Shaping an antibody against a zinc-dependent peptidase

Our target is a zinc-dependent peptidase, with this sequence: MGGRTCIISLARLRQEFYGLPPDTSLFYERALKEAVHELGHLYGLLHCENPRCVMHFSNSLRDTDYKGSNFCRKCMHKLHSQE

Our starting binder is an antibody Fv: VH: QVQLVQSGAEVKKPGSSVKVSCKASGGTSKVNIIGWVRQAPGQGLEWVGSVNINVGISNYARKFQGRVTITADKSSNIAYMELTSLRFEDTAVYYCARIDLYIDTRTRYPRLSEKDVWGQGTTVTVSS VL: QSALTQPPSASGSPGQSVTISCTGTYNDIGNNDNISWYQQHAGKVPKLMIFEVSKRPSGVPDRFSGSKSGNTASLTVSGLQAEDEADYYCSSYFILLASKVFGGGTKLTVL

Computed backbone of the complex, before any changes:
């Protein structure tokens, strides 16, 4: 599910893509969230409507920066039920 | 003012390919992303994909994955859309349109601009 | 076929108001403020009437308004005039994907 987009998709997380000054730590924070999000999909999670949950679908950088890098309680329960 | 000028109409046979160009010209252009939209006769607007001219990164709608290649020539400010293995249902007007983003000075996040720039359209007819 | 669902047609008499709906998923509409409406007259290129759910570009009359509630966006055309007869498309744009989806379109007839 999206293996061919990992490098190109990450470019859209960089400030430089939008003509902003580089920010390497922000890029890595965003990249971590995307990586955890994809791991959630691998374990069977769908998108979450909780905007603080890492499984929330990000339309924009603002959405990515607003959400955390952790699964919310509902998503954690779903992972538990698969164990 | 900024204009998007597209290449001329094409008549193609099934199984062949077509490559449509879209040149940004006029004034001072701040073209970032060129989107491609098609419209078959009597049908609605359909997204094909896009390219960011500055970095050469493209995205394709799932329906067109494997048959479309969207590229850009940064030095000439031209975007290209190539569609292969043409079918009769690919008969349509193909538009390019500018997807203009700006940085909101208060939030510092990219936002969609109010600017509305479309090319004139390129008619592609697939006929035997 | 269309990611966003619009009624295929709408109509109203001159001076009346008409509302066109556009329904999608939570990710298409509910969670996305990059919702636009385009007007297209026969044989013409589309014209942006509304962006960011409810904003009007310069030169668009204030009788065109947009809104959303839940997963449904709406375009309202008040004080209908003959020149409003056209096809109307909603769209949702995803900045991180650099990708757009359109509704199937609504043919607005002024009676």
């Amino acid at each position: 599910m999206g293996g061919r987009t990992c490098i190109i998709s990450l470019a859209r997380l960089r400030q430089e893509f939008y003509g902003l000054p580089p920010d390497t730590s922000l890029f890595y924070e965003r990249a971590l969230k995307e990586a955890v999000h994809e791991l959630g999909h691998l374990y069977g999670l769908l998108h979450c409507e909780n905007p603080r949950c890492v499984m929330h679908f990000s339309n924009s950088l603002r959405d990515t920066d607003y959400k955390g890098s952790n699964f919310c309680r509902k998503c954690m329960h779903k992972l538990h039920s698969q164990e | 003012q900024v204009q998007l000028v597209q290449s001329g109409a094409e008549v193609k046979k099934p199984g062949s390919s077509v490559k449509v160009s879209c040149k940004a010209s006029g004034g001072t252009s701040k073209v970032n992303i060129i989107g491609w939209v098609r419209q078959a006769p009597g049908q609605g607007l359909e997204w094909v994909g896009s390219v960011n001219i500055n970095v050469g990164i493209s995205n394709y709608a799932r329906k067109f994955q494997g048959r479309v290649t969207i590229t850009a020539d940064k030095s000439s400010n031209i975007a290209y859309m190539e569609l292969t293995s043409l079918r009769f249902e690919d008969t349509a007007v193909y538009y390019c349109a500018r997807i203009d983003l700006y940085i909101d000075t208060r939030t510092r996040y990219p936002r969609l601009s109010e600017k509305d720039v479309w090319g004139q359209g390129t008619t592609v007819t697939v006929s035997s | 076929q269309s990611a966003l669902t619009q009624p295929p047609s709408a109509s109203g008499s001159p001076g009346q108001s008409v509302t066109i709906s556009c329904t999608g998923t939570y990710n298409d509409i509910g969670n996305n403020d990059n919702i636009s409406w385009y007007q297209q007259h026969a044989g013409k290129v589309p014209k942006l009437m509304i962006f960011e759910v409810s904003k009007r570009p310069s030169g668009v009359p204030d009788r065109f308004s947009g809104s959303k509630s839940g997963n449904t966006a709406s375009l309202t055309v008040s004080g209908l005039q003959a020149e409003d007869e056209a096809d109307y498309y909603c769209s949702s744009y995803f900045i991180l994907l650099a990708s757009k989806v359109f509704g199937g379109g609504t043919k607005l007839t002024v009676l």

The site takes in the target loop from His56 to Ser60, the helix carrying Leu61, Arg62 and Asp65, and an aromatic patch at Phe17 and Tyr18. Numbering is sequential along each chain. All structures and binding effects here are computed estimates, which only experiments could confirm. Each round builds on the current lead, the best design so far.

We begin with heavy-chain Y109M. The tyrosine rests against target Leu61, Arg62 and Asp65, hydrogen bonding to the aspartate. Predicted binding is much weaker, and the complex cannot be modelled reliably. Methionine has neither ring nor hydroxyl, which this helix probably favors.

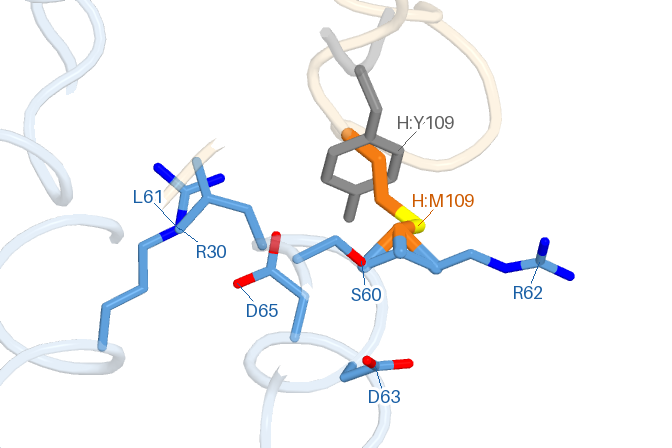
Heavy-chain Y109M near target Leu61, Arg62 and Asp65, with the old side chain gray, the new one orange and target residues blue. These views use one predicted model apiece and draw its polar contacts as dashes; some don't hold up in repeat predictions, and the text doesn't count them.

Next comes light-chain I95R. The isoleucine touches target Ser60 and pairs backbone to backbone with Asn59. This design ranks far lower, with no trustworthy structure to inspect. Perhaps a long, charged side chain fits poorly so near the target loop.

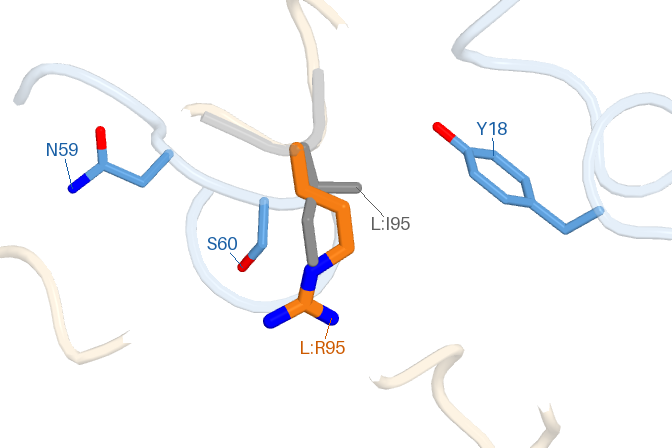
Light-chain I95R beside target Asn59 and Ser60.

Round three combines heavy-chain N52Q with light-chain N32T. The first asparagine touches target Phe17, and the second hydrogen bonds to target Asn59. Predicted binding is improved, and this becomes the current lead. Both interactions survive, while light-chain Asn34 and the light-chain Tyr93 backbone also bond to Asn59. Light-chain Tyr26 takes over from Asn31 in bonding to target His56, and heavy-chain Ile57 leaves Phe17. The richer network around Asn59 may explain the gain, but we cannot credit either swap alone.

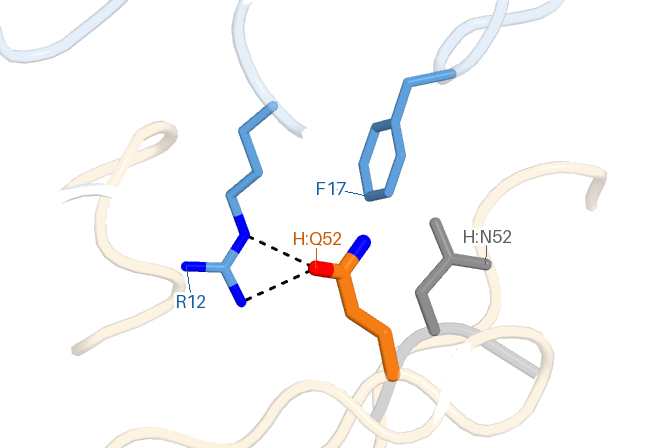
Heavy-chain N52Q with target Arg12 and Phe17.

Light-chain T32G now replaces the threonine bonded to target Asn59. Predicted binding is reduced. Glycine makes no lasting contact, and light-chain Ile95 loses a backbone bond to Asn59, suggesting that threonine helps support the network.

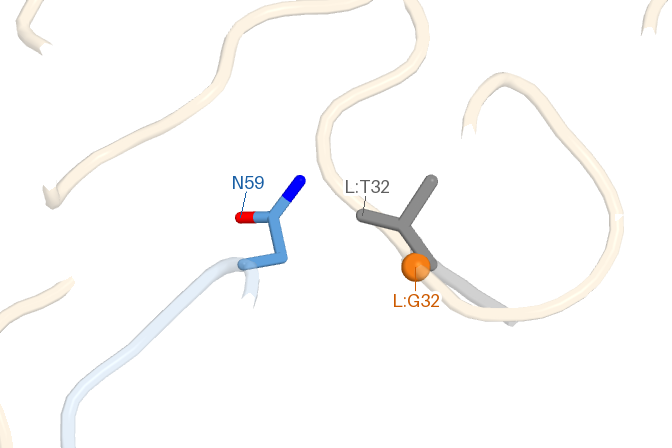
Light-chain T32G beside target Asn59.

In light-chain L96H, the original leucine lies against target Ile8 and Ser58 through Leu61, pairing its backbone with that of Asn59. Predicted binding is greatly reduced, and no convincing complex emerges. A flat, polar ring is probably a poor substitute for a greasy side chain with so many neighbors.

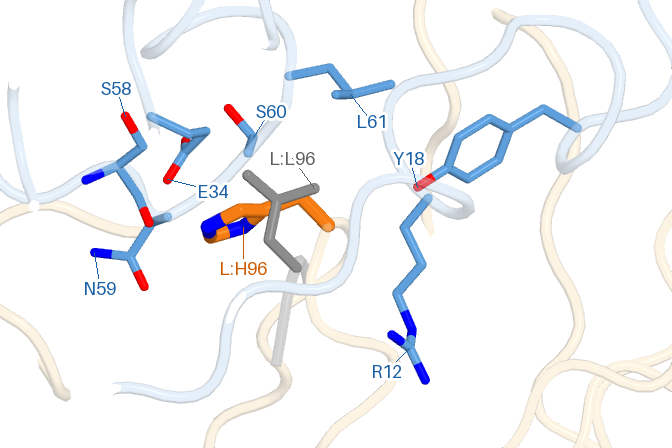
Light-chain L96H along target Ser58 to Leu61.

Round six is light-chain Y26N. The tyrosine contacts target Glu49 and His56, hydrogen bonding to the histidine. The variant ranks lower. Asparagine keeps no steady hold on the target, likely because it is too short.

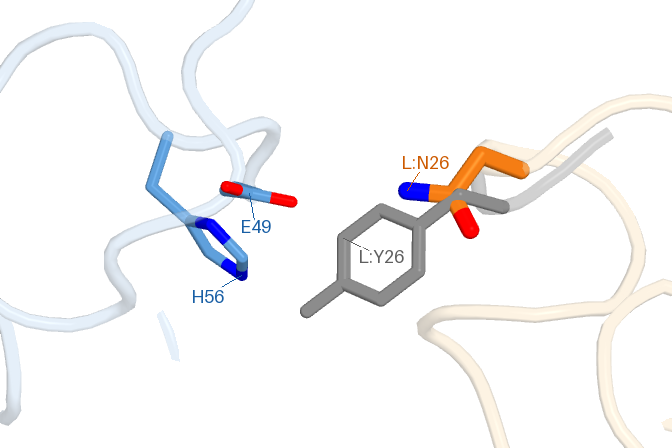
Light-chain Y26N with target Glu49 and His56.

Light-chain Y26R replaces that same tyrosine beside target Glu49 and His56. Predicted binding is weaker. Arginine forms a salt bridge with Glu49 but gives up His56. Both replacements lose the histidine, so that contact may be worth more than a charge pair.

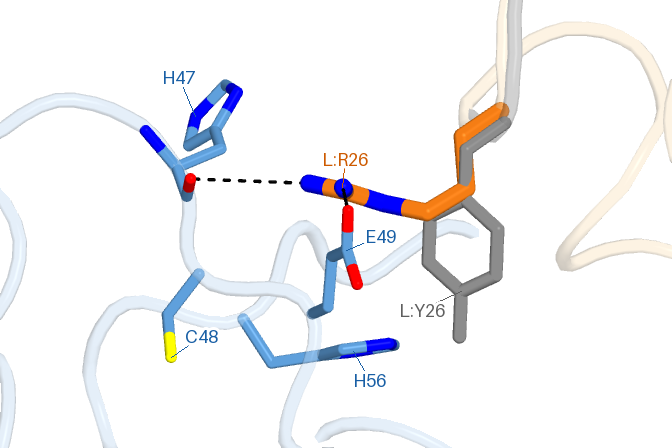
Light-chain Y26R near target His47, Glu49 and His56.

With light-chain I95L, we return to the isoleucine at target Asn59 and Ser60. Predicted binding is essentially unchanged, so the current lead stays. Leucine keeps the backbone bonds and the Ser60 contact, as we might expect from so similar a residue.

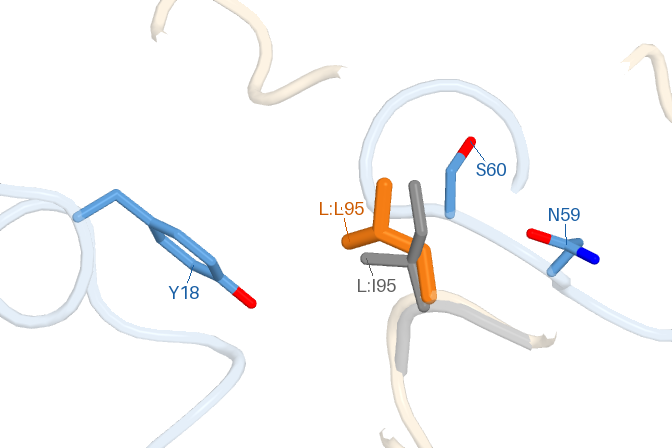
Light-chain I95L beside target Asn59 and Ser60.

Round nine, light-chain N34R, changes an asparagine that hydrogen bonds to target Asn59. It ranks lower. Arginine still bonds to Asn59 and presses against it, but light-chain Thr32 loses its own bond there. The larger residue may be crowding its neighbor.

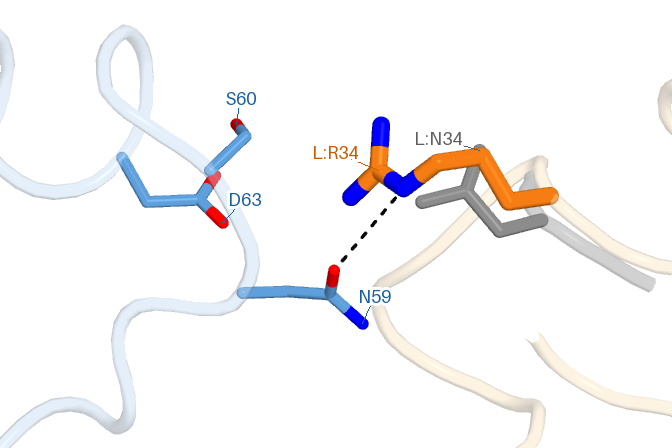
Light-chain N34R with target Asn59, Ser60 and Asp63.

Now consider light-chain Y93H/F94G. The tyrosine's backbone bonds to target Asn59, and the phenylalanine leans on target Phe57. Predicted binding is far weaker, and the antibody's placement becomes uncertain. Lost aromatic packing and a floppier loop are plausible causes, though the swaps cannot be separated.

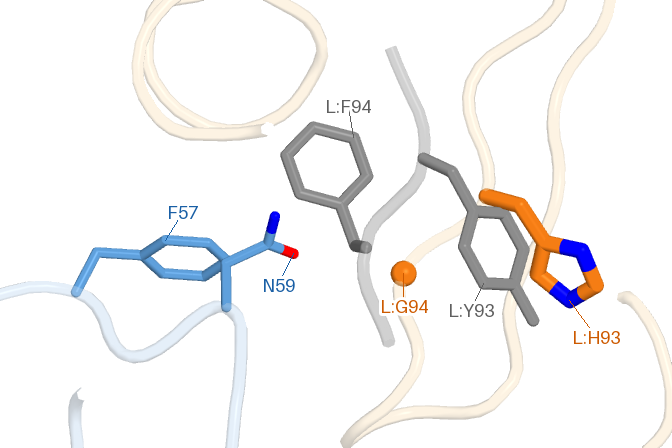
Light-chain Y93H/F94G near target Phe57 and Asn59.

Heavy-chain K30R exchanges a lysine that touches target Gly19. The design ranks about level, and we keep lysine. Arginine offers the same charge and the same contact, apparently adding nothing.

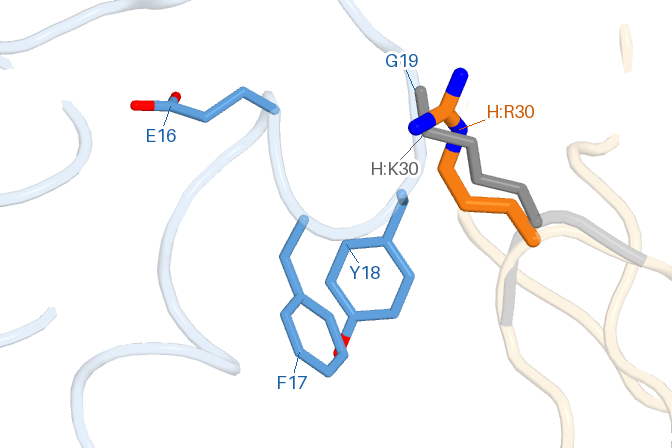
Heavy-chain K30R alongside target Glu16 to Gly19.

Round twelve is light-chain I95Q, again at the isoleucine against target Asn59 and Ser60. Predicted binding is stronger, and glutamine joins the current lead. It preserves those contacts and adds a hydrogen bond to the target Leu61 backbone, although light-chain Leu96 slips off target Ile8. A neutral amide may supply a bond that leucine cannot, without arginine's charge and length.

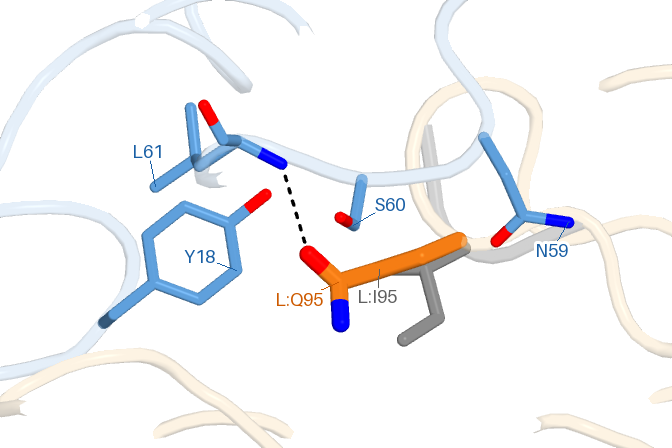
Light-chain I95Q with target Asn59, Ser60 and Leu61.

Light-chain L97F alters a leucine that touches target Ile8 and bonds through its backbone to target Arg12. Predicted binding is about the same, so leucine stays. Phenylalanine reaches target Ile8 and Phe57 but loses the Arg12 bond, perhaps an even trade.

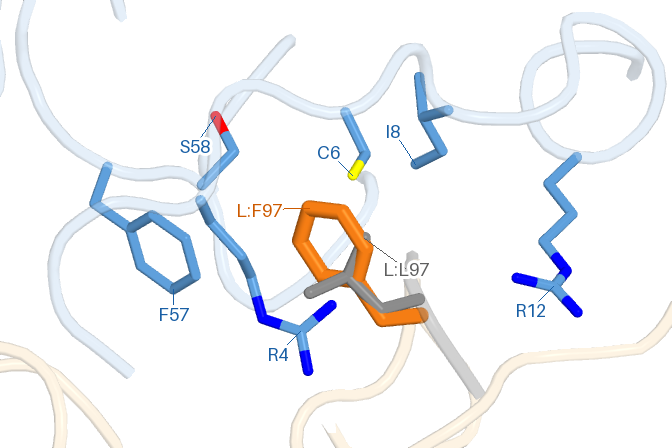
Light-chain L97F among target Ile8, Arg12 and Phe57.

The next round pairs heavy-chain R108N with light-chain N27H. The arginine only grazes target Leu20 and Pro21, while the asparagine bonds to target His47 and touches Phe57. Together they reduce predicted binding. Heavy-chain Asn108 just brushes Leu20, and light-chain His27 keeps both partners. Light-chain Tyr26 and Asn31 stop packing against target His56, yet Asn31 gains hydrogen bonds. These mixed changes give no clear explanation.

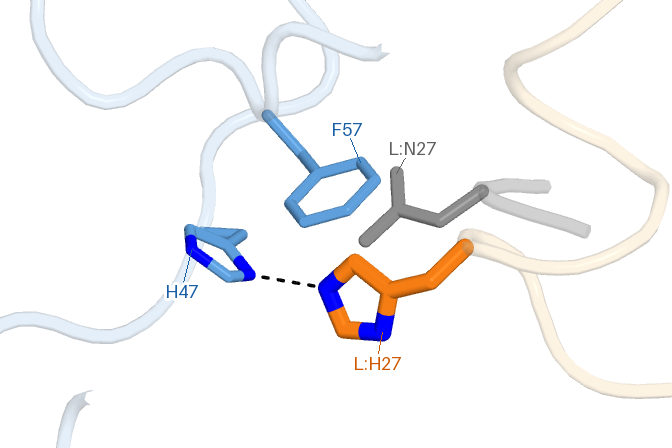
Light-chain N27H with target His47 and Phe57.

In light-chain F94D/Q95F, we change the phenylalanine on target Phe57 and the glutamine spanning target Asn59 to Leu61. The design ranks much lower and yields no dependable structure. A charge beside Phe57 could be responsible, as could a bulky ring in place of the amide.

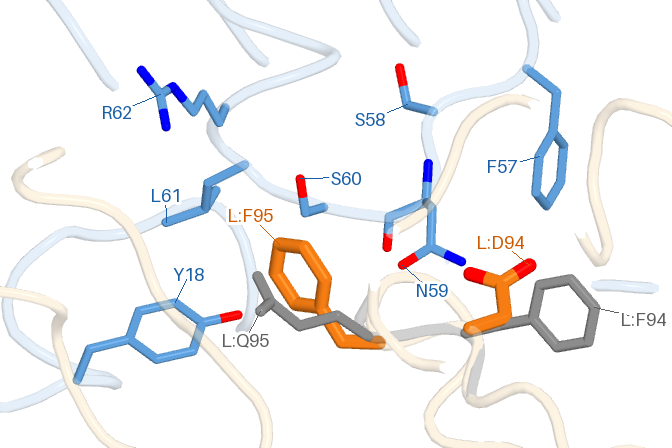
Light-chain F94D/Q95F laid onto the earlier design's pose, near target Phe57 to Arg62.

Light-chain L97Y revisits the leucine contacting target Ile8 and Arg12. Predicted binding improves, making this the current lead. Tyrosine gives up the Arg12 bond but covers target Cys6, Ile8 and Phe57. Since phenylalanine brings no gain, the hydroxyl and the added reach to Cys6 probably matter.

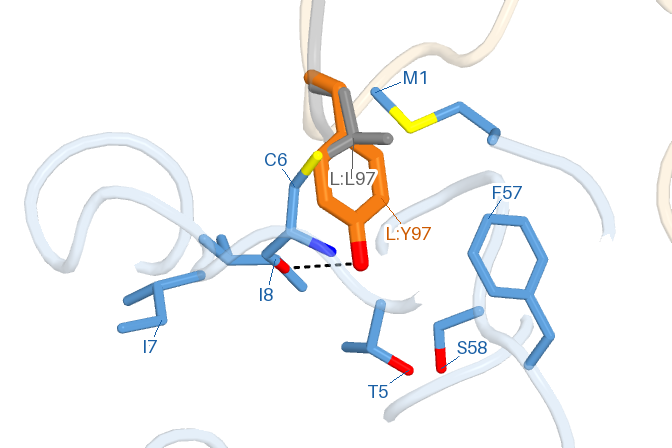
Light-chain L97Y among target Cys6, Ile8 and Phe57.

That design is the best overall, carrying heavy-chain N52Q and light-chain N32T/I95Q/L97Y. It ranks far higher than the start, although confidence in its modelled interface is only moderate.

Here is its sequence: VH: QVQLVQSGAEVKKPGSSVKVSCKASGGTSKVNIIGWVRQAPGQGLEWVGSVQINVGISNYARKFQGRVTITADKSSNIAYMELTSLRFEDTAVYYCARIDLYIDTRTRYPRLSEKDVWGQGTTVTVSS VL: QSALTQPPSASGSPGQSVTISCTGTYNDIGNTDNISWYQQHAGKVPKLMIFEVSKRPSGVPDRFSGSKSGNTASLTVSGLQAEDEADYYCSSYFQLYASKVFGGGTKLTVL

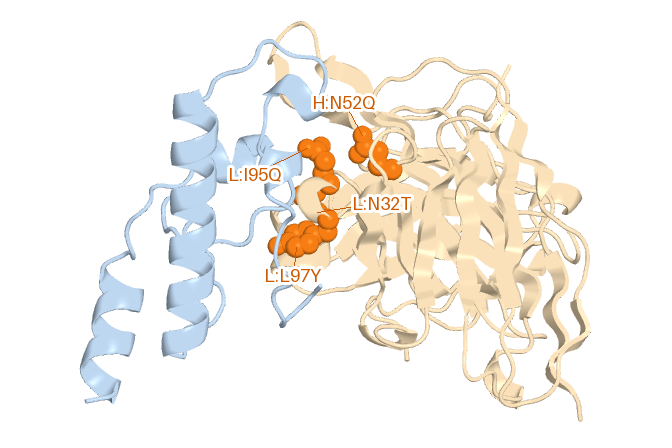
The whole final complex, with the target pale blue, the binder pale orange and side chains that differ from the start as orange spheres.

So what does this target want? The predictions favor a light chain that surrounds target Asn59 with hydrogen bonds, from compact, polar Thr32 and Asn34 and from its backbone at positions 93, 95 and 96. They favor a neutral amide at light-chain 95, though its extra bond to target Leu61 is absent from the final model. Around this polar core they prefer hydrophobic and aromatic packing: light-chain Leu96 along the target loop, Tyr26 against target His56, Tyr97 across target Cys6, Ile8 and Phe57, and probably Phe94 on target Phe57.

On the heavy chain, they favor Tyr109 against the target helix, with Gln52 and nearby hydrophobic residues covering target Phe17 and Tyr18. They argue against arginine at light-chain 26, 34 or 95, glycine at 32, histidine at 96, and stripping aromatic rings from the interface.